# Varying a minibinder against hydroxysteroid dehydrogenase-like protein 2

The target is hydroxysteroid dehydrogenase-like protein 2 from Bacteroidota.

Target sequence: MNVREFLMDLPSKISPEAIEGKESLFHFLISGEEGGNFTARIKDGKAEVIEGLEDEPKCVIKTSDSVFSKILSGKQNPQMAVFTGKLKISNLSEMMKFAKVLGLM

Starting binder: SEKEIHDALVKKILGIVKDLAKADKENKADFEEMYENLKKIFKKLKPSELDELRIYLAIAESIREGYLRRVLN

In silico complex, binder last:
């Protein structure tokens, strides 16, 4: 699965019910040739994802394109990736609130 | 105090991972890597970030439970 395509299409897959009344902002720093930098904004029952890093994030998610792809395809347990440092999360409490919505659970 | 609770949680989490490294021979290297990485993470956490540590503890307990279920099959 292509990481860029997943993140850019993510807003079309998020149920408004799942994020109703919630607000957050994430930066994704994905290394590797198939990676990139992305901003995911959740506000007013809507999600949007753009390329690049904008605004002040509540949580920064840092990993490689290969690790992220394996997590998305079910080949890498994300909890194990966090523990081994393959998935670096600056604010785990914030990430856990949105983990399913972001495809990380 | 927050520091005392922080230190107790860190010790508990690292203890679980260390015990798993001893018990799960097939994944020993992975658990040893986890131990070292968690030490780095916890060194950077502020003593007031107890909610973060409680989440790490829950994850560690889930990993241990998964091992025990696999061994009992």
């Amino acid at each position: 699965m292509n990481v860029r395509e997943f993140l850019m299409d993510l807003p079309s897959k998020i149920s408004p019910e799942a994020i109703e009344g919630k607000e957050s902002l994430f930066h994704f720093l994905i290394s590797g040739e198939e990676g990139g930098n992305f901003t995911a904004r959740i506000k007013d029952g809507k999600a949007e994802v753009i390329e690049g890093l904008e605004d002040e994030p509540k949580c920064v998610i840092k990993t490689s394109d290969s690790v992220f792809s394996k997590i998305l395809s079910g080949k890498q347990n994300p909890q194990m990736a966090v523990f081994t440092g393959k998935l670096k999360i600056s604010n785990l409490s914030e990430m856990m609130k949105f983990a399913k919505v972001l495809g990380l659970m | 105090s927050e520091k005392e609770i922080h230190d107790a949680l860190v010790k508990k989490i690292l203890g679980i991972v260390k015990d798993l490294a001893k018990a799960d021979k097939e994944n020993k290297a992975d658990f040893e890597e986890m131990y070292e990485n968690l030490k780095k993470i916890f060194k950077k956490l502020k003593p007031s970030e107890l909610d973060e540590l409680r989440i790490y503890l829950a994850i560690a307990e889930s990993i241990r439970e998964g091992y025990l279920r696999r061994v009992l099959n």

All structures and binding outcomes here are computed predictions, not measurements.

## Tyrosine 56 to valine

Tyr56, on the binder's third helix, rests against target Phe83 and Leu92. Does changing it to valine undermine what the starting design does well?

Prediction: Yes, severely. The variant finds no reliable placement on the target, probably because valine is too short to replace the ring's hydrophobic packing. The starting binder remains the working design, which only a better variant replaces.

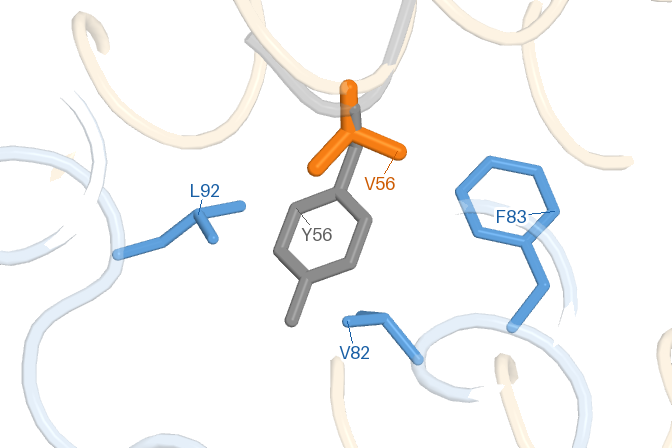
Tyrosine 56 to valine on the earlier pose, with the old side chain gray, the new one orange, and target Val82, Phe83 and Leu92 blue. The close-ups each come from a single predicted structure, whose polar contacts are dashed; the discussion ignores those that don't recur across predictions.

## Serine 62 to alanine

Farther along that helix, Ser62 only grazes target Gln79. Does alanine here weaken binding?

Prediction: Yes, greatly. No convincing complex forms. The lost hydroxyl may matter near the glutamine, but so faint a contact hardly explains the drop.

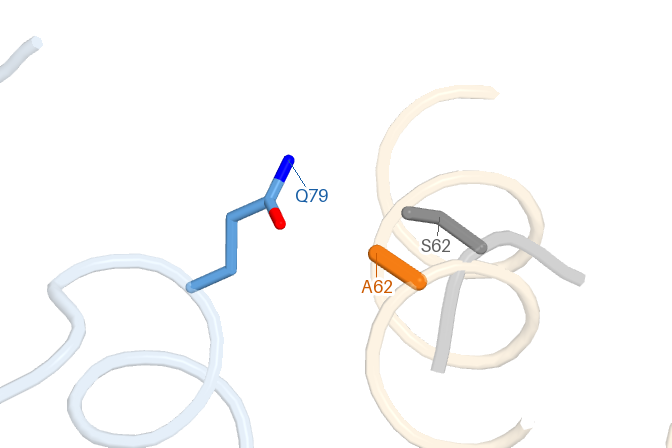
Serine 62 to alanine, overlaid on the earlier pose beside target Gln79.

## Isoleucine 55 to alanine

The binder's Ile55, also on the third helix, meets target Leu92, Ser93 and Met96. Suppose we swap in alanine: is that an upgrade?

Prediction: Yes, a large one, and Ala55 joins the working design. It keeps only Leu92 and Ser93, but binder Glu33, Glu52 and Ile59 gain contacts with target Thr84, Asn91 and Leu92, respectively. A smaller side chain may let the surfaces settle closer together.

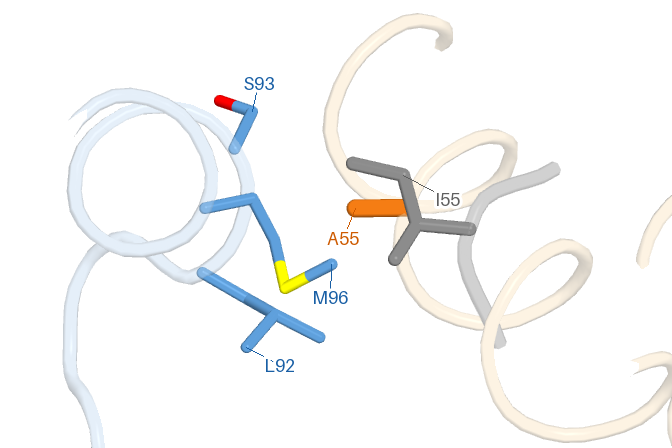
Isoleucine 55 to alanine, facing target Leu92, Ser93 and Met96.

## Methionine 34 to threonine, glutamate 52 to alanine

Met34, on the binder's second helix, touches target Met80, Phe83 and Thr84. Glu52, on the third, hydrogen-bonds to the target backbone at Leu92 and Ser93, and to Ser93's side chain. Is the variant with threonine and alanine worse at binding than the working design?

Prediction: Yes, far worse. Thr34 reaches only Phe83, Ala52 just brushes Ser93, and binder Asn37 loses its hydrogen bond to Phe83's backbone. Losing glutamate's hydrogen bonds is a plausible cause, though the two changes cannot be separated.

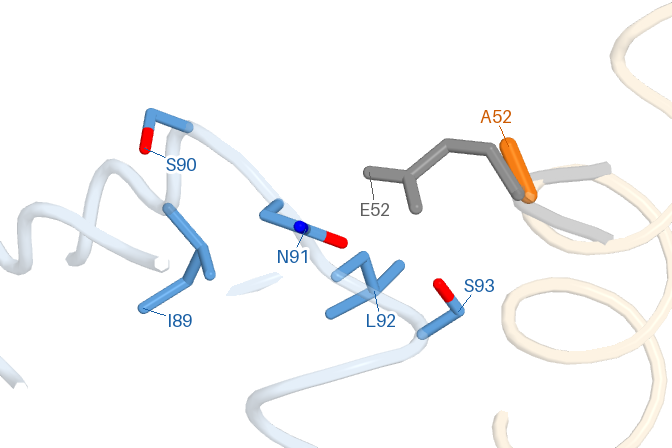
Glutamate 52 to alanine, near target Asn91, Leu92 and Ser93.

## Isoleucine 63 to tryptophan

On the binder's third helix, Ile63 lies against target Gln79, Met80 and Phe83. Is tryptophan here harmful or helpful?

Prediction: Very harmful, apparently. Trp63 keeps those partners, but binder Val17 and Ala60 lose Phe83, and Ser62 loses the hydrogen bond it now makes to Gln79. The bulky ring may push its neighbors off the target.

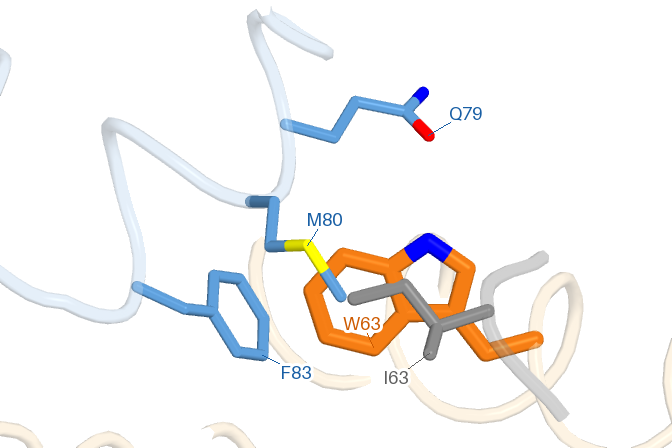
Isoleucine 63 to tryptophan, with target Gln79, Met80 and Phe83.

## Alanine 55 to aspartate

Binder Ala55 sits against target Leu92 and Ser93. So if we introduce aspartate, does binding go down?

Prediction: Yes, it drops sharply. The binder's position becomes uncertain, perhaps because burying a charge beside a leucine is costly.

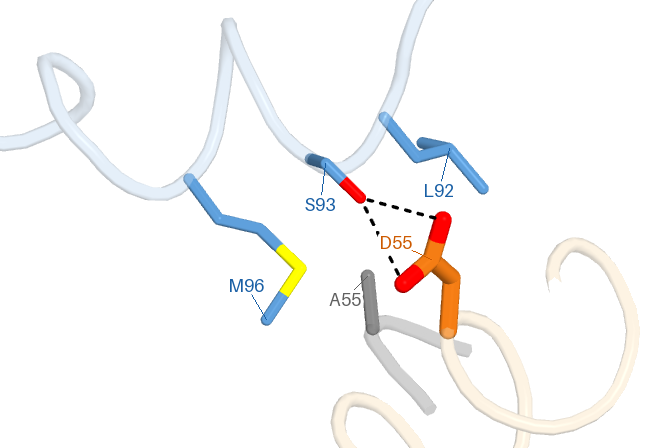
Alanine 55 to aspartate, near target Leu92, Ser93 and Met96.

## Aspartate 51 to serine

Early in the binder's third helix, Asp51 makes only glancing contact with target Ser93. Does serine undermine the working design?

Prediction: Yes, badly. No dependable binding arrangement emerges, which the contacts do not explain. Aspartate can stabilize the start of a helix, so the effect could be indirect.

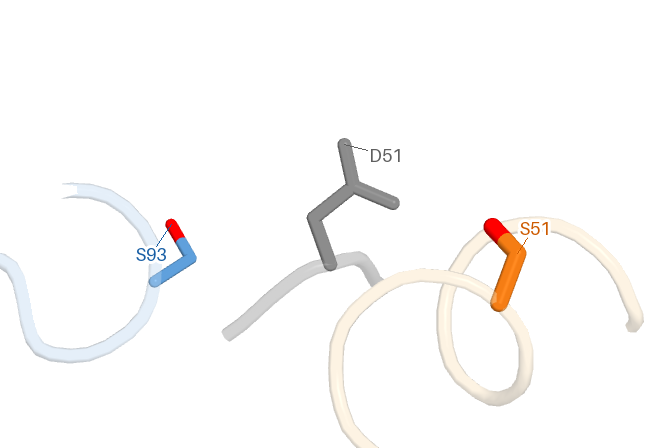
Aspartate 51 to serine, overlaid on the earlier pose beside target Ser93.

## Leucine 68 to alanine

Leu68, late in the binder's third helix, has no lasting contact with the target. Does alanine here weaken binding?

Prediction: No, binding looks largely unaffected. Ala68 also stays clear of the target, which probably explains the tolerance. The working design keeps leucine.

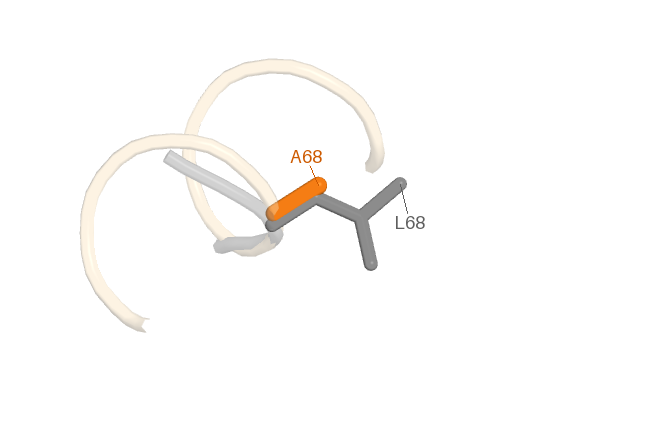
Leucine 68 to alanine, with no target residue close enough to show.

## Methionine 34 to phenylalanine

Binder Met34 lies across target Met80, Phe83 and Thr84. Would swapping in phenylalanine be an upgrade?

Prediction: No, a major downgrade. Phe34 touches the same residues, while binder Glu33 loses Thr84. A rigid ring may fit less easily than flexible methionine, though the contacts shift little for so large an effect.

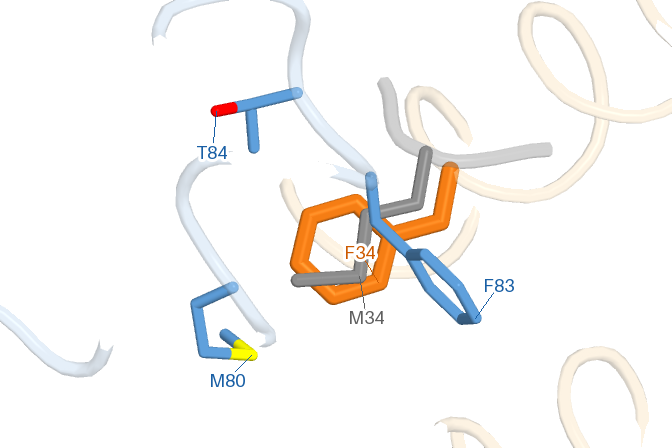
Methionine 34 to phenylalanine, against target Met80, Phe83 and Thr84.

## Alanine 55 to proline, isoleucine 59 to tyrosine

Binder Ala55 touches target Leu92 and Ser93. A helical turn away, Ile59 meets target Gln79, Phe83, Leu92 and Met96. Does the variant with proline and tyrosine bind worse than the working design?

Prediction: Yes, much worse. It has no reliable placement. Proline may disrupt the helix, tyrosine may crowd the interface, or both.

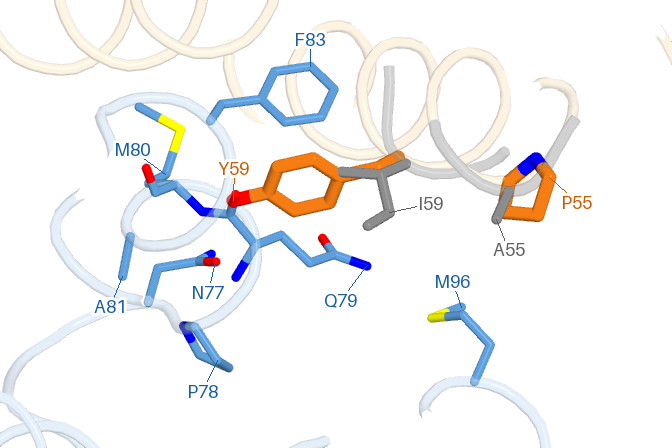
Alanine 55 to proline and isoleucine 59 to tyrosine on the earlier pose, with target Gln79, Met80, Phe83 and Met96.

## Alanine 55 to lysine, isoleucine 63 to valine

Binder Ala55 faces target Leu92 and Ser93, while binder Ile63 covers target Gln79, Met80 and Phe83. Is pairing lysine at 55 with valine at 63 harmful or helpful?

Prediction: Strongly harmful, it seems. The complex is no longer well defined. Lysine may be too long and charged, and valine may give up packing, but neither is tested alone.

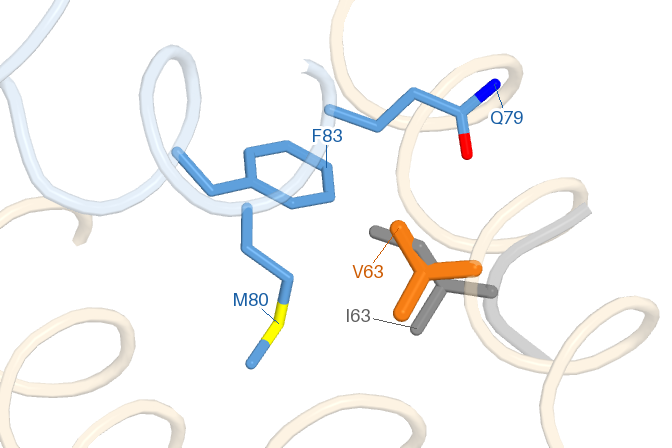
Isoleucine 63 to valine, near target Gln79, Met80 and Phe83.

## Alanine 55 to leucine, isoleucine 59 to phenylalanine

Binder Ala55 and Ile59 both lean on target Leu92, among other partners. If we introduce leucine and phenylalanine, does binding go down?

Prediction: Yes, steeply. Leu55 adds target Met96 and Phe59 adds target Met105, yet binder Glu33 loses target Thr84. The combined bulk may prop the surfaces apart even as these side chains reach farther.

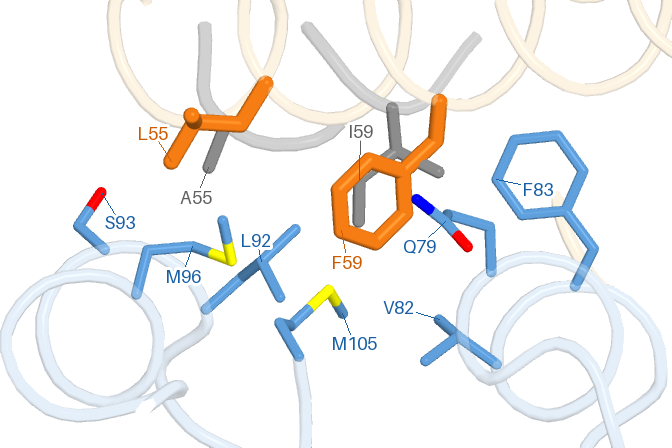
Alanine 55 to leucine and isoleucine 59 to phenylalanine, with target Phe83, Leu92, Met96 and Met105.

## Serine 48 to threonine

Ser48 sits in a binder loop with no consistent target contact. Does threonine undermine the working design?

Prediction: No, it keeps pace, but is not carried forward. Thr48 stays off the interface too. Binder Glu33 and Asn37 stop touching target Thr84, suggesting those contacts are dispensable here.

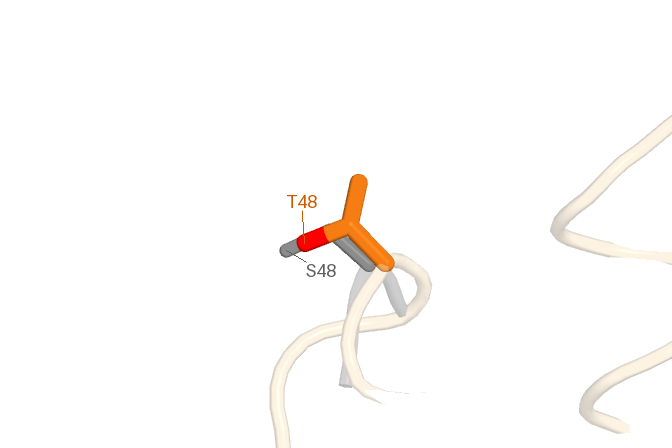
Serine 48 to threonine, with no target residue near enough to draw.

## Aspartate 51 to asparagine, alanine 60 to isoleucine

On the binder's third helix, Asp51 skims target Ser93 and Ala60 nestles against target Phe83. Do asparagine and isoleucine in their places weaken binding?

Prediction: Yes, drastically. No credible complex results. Isoleucine may crowd Phe83, but losing Asp51 was already costly with serine, so either change could be responsible.

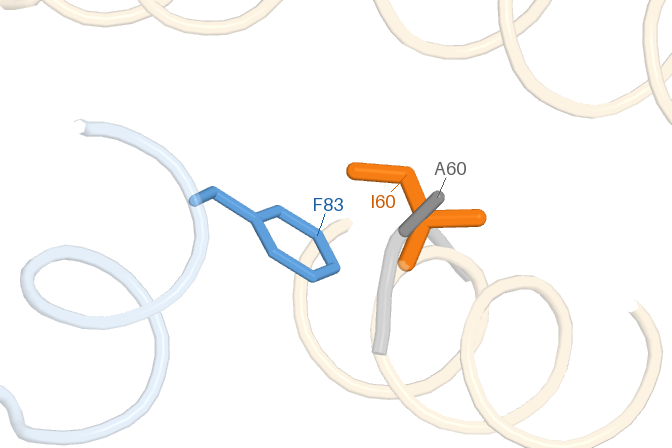
Alanine 60 to isoleucine, beside target Phe83.

## Glutamate 49 to aspartate, isoleucine 59 to leucine

The binder's loop residue Glu49 has no regular target partner, whereas Ile59 touches target Gln79, Phe83, Leu92 and Met96. Suppose we swap in aspartate and leucine: is that an upgrade?

Prediction: No, a big downgrade. Asp49 remains out of contact, Leu59 adds target Val82 and Met105, and binder Asn37 loses target Thr84. Leucine's different branching may disturb the fit, though the loop change could contribute.

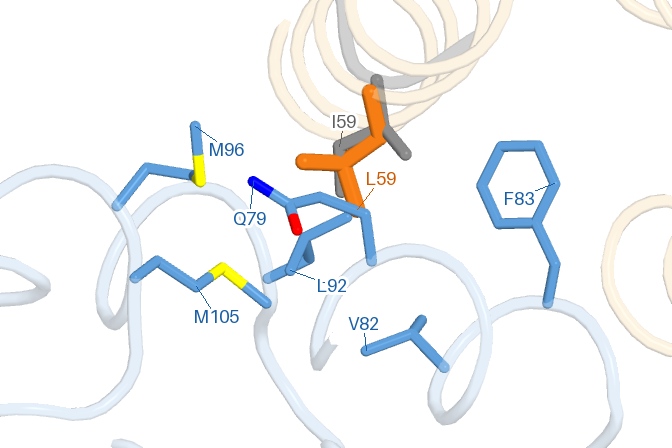
Isoleucine 59 to leucine, among target Gln79, Val82, Phe83, Leu92, Met96 and Met105.

## Methionine 34 to tryptophan

Binder Met34 still contacts target Met80, Phe83 and Thr84. Is a tryptophan variant worse at binding?

Prediction: Yes, far worse. Trp34 retains only Phe83. Binder Glu33 and Asn37 lose Thr84, and binder Leu38 loses Phe83, suggesting that the large ring displaces the second helix.

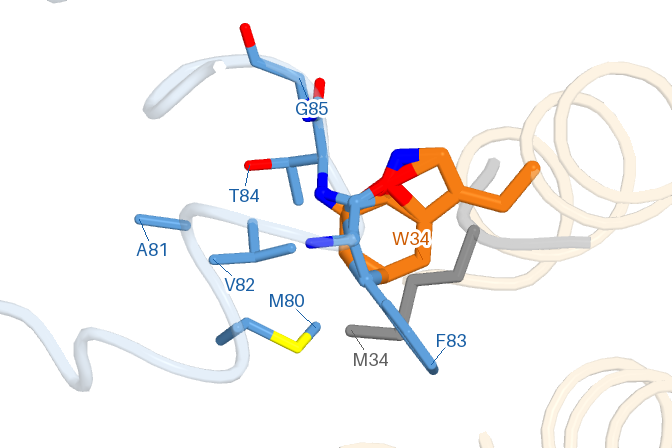
Methionine 34 to tryptophan, alongside target Met80 through Gly85.

## Phenylalanine 31 to tyrosine, serine 62 to asparagine

Phe31, on the binder's second helix, has no persistent target contact, while binder Ser62 hydrogen-bonds to target Gln79. Is changing them to tyrosine and asparagine harmful or helpful?

Prediction: Helpful, apparently, and both enter the working design. Tyr31 still lacks a steady partner, while Asn62 keeps the hydrogen bond and also rests against Gln79. That fuller contact may explain the gain, but tyrosine's share is unknown.

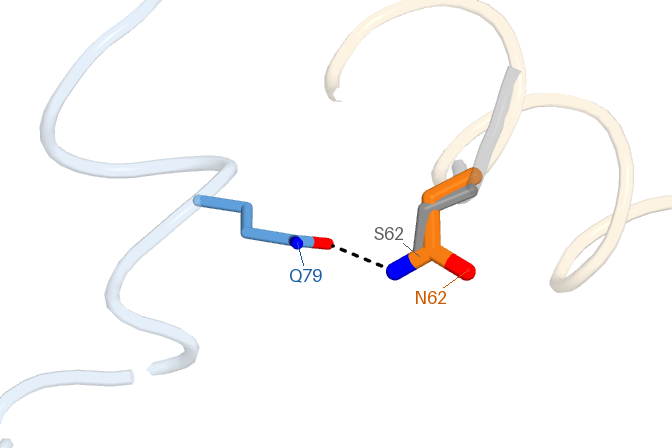
Serine 62 to asparagine, beside target Gln79.

## Methionine 34 to alanine

In the updated working design, Met34 again spans target Met80, Phe83 and Thr84. So if we introduce alanine, does binding go down?

Prediction: No, it goes up, and Ala34 is kept. It still touches Phe83 and Thr84, while binder Tyr31 takes over Met80 and binder Glu33 forms a salt bridge with target Lys86. Trimming the side chain seems to make room for its neighbors.

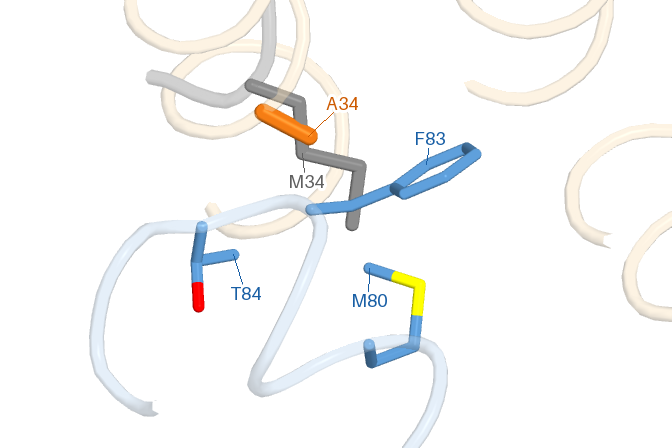
Methionine 34 to alanine, facing target Met80, Phe83 and Thr84.

## Leucine 38 to methionine

Leu38, on the binder's second helix, presses against target Phe83. Does methionine undermine what the working design does well?

Prediction: No, it roughly keeps pace. Met38 holds Phe83 and binder Ile13 joins it, but binder Asn62 lets go of target Gln79. The gain and loss may cancel, and leucine stays.

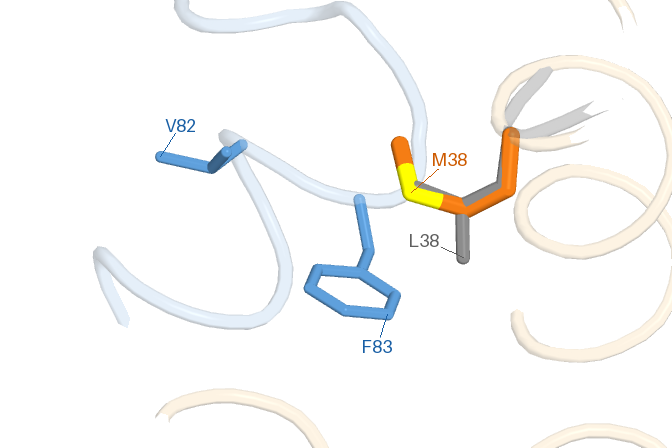
Leucine 38 to methionine, near target Val82 and Phe83.

## The best design and what this target wants

The best design combines phenylalanine 31 to tyrosine, methionine 34 to alanine, isoleucine 55 to alanine and serine 62 to asparagine. It is predicted to bind far better than the start, with a confidently modelled interface.

Final binder: SEKEIHDALVKKILGIVKDLAKADKENKADYEEAYENLKKIFKKLKPSELDELRAYLAIAENIREGYLRRVLN

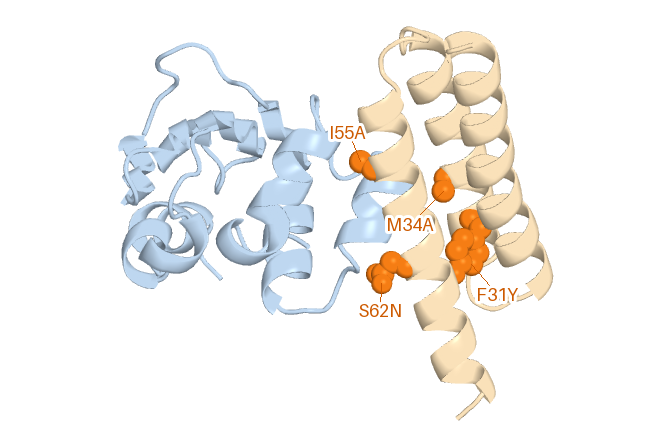
The final complex, with the target pale blue, the binder pale orange and side chains that differ from the start as orange spheres.

The predictions favor a hydrophobic cradle for target Phe83, built from binder Val17, Ala34, Leu38, Tyr56, Ile59, Ala60 and Ile63, with Tyr56 and Ile59 also covering target Leu92. Position 56 prefers its aromatic ring to valine, while 38 accepts leucine or methionine. Positions 34 and 55 do best with alanine, which seems to let neighbors engage, as binder Tyr31 does with target Met80.

Around that core, the favored design places polar side chains. Its Glu52 hydrogen-bonds to target Leu92 and Ser93, its Asn37 to the backbone of target Phe83, and its Asn62 to target Gln79, while its Glu33 pairs with target Lys86. Binder Asp51 looks worth keeping despite its slight contact.

The predictions discourage aromatic rings at binder position 34, charge or bulk at 55, alanine at 62 and tryptophan at 63. Replacing Glu52, Ile59 or Ala60 also looks risky, though that evidence comes only from paired changes. Overall, they favor a close fit over side chains that simply touch more of the target.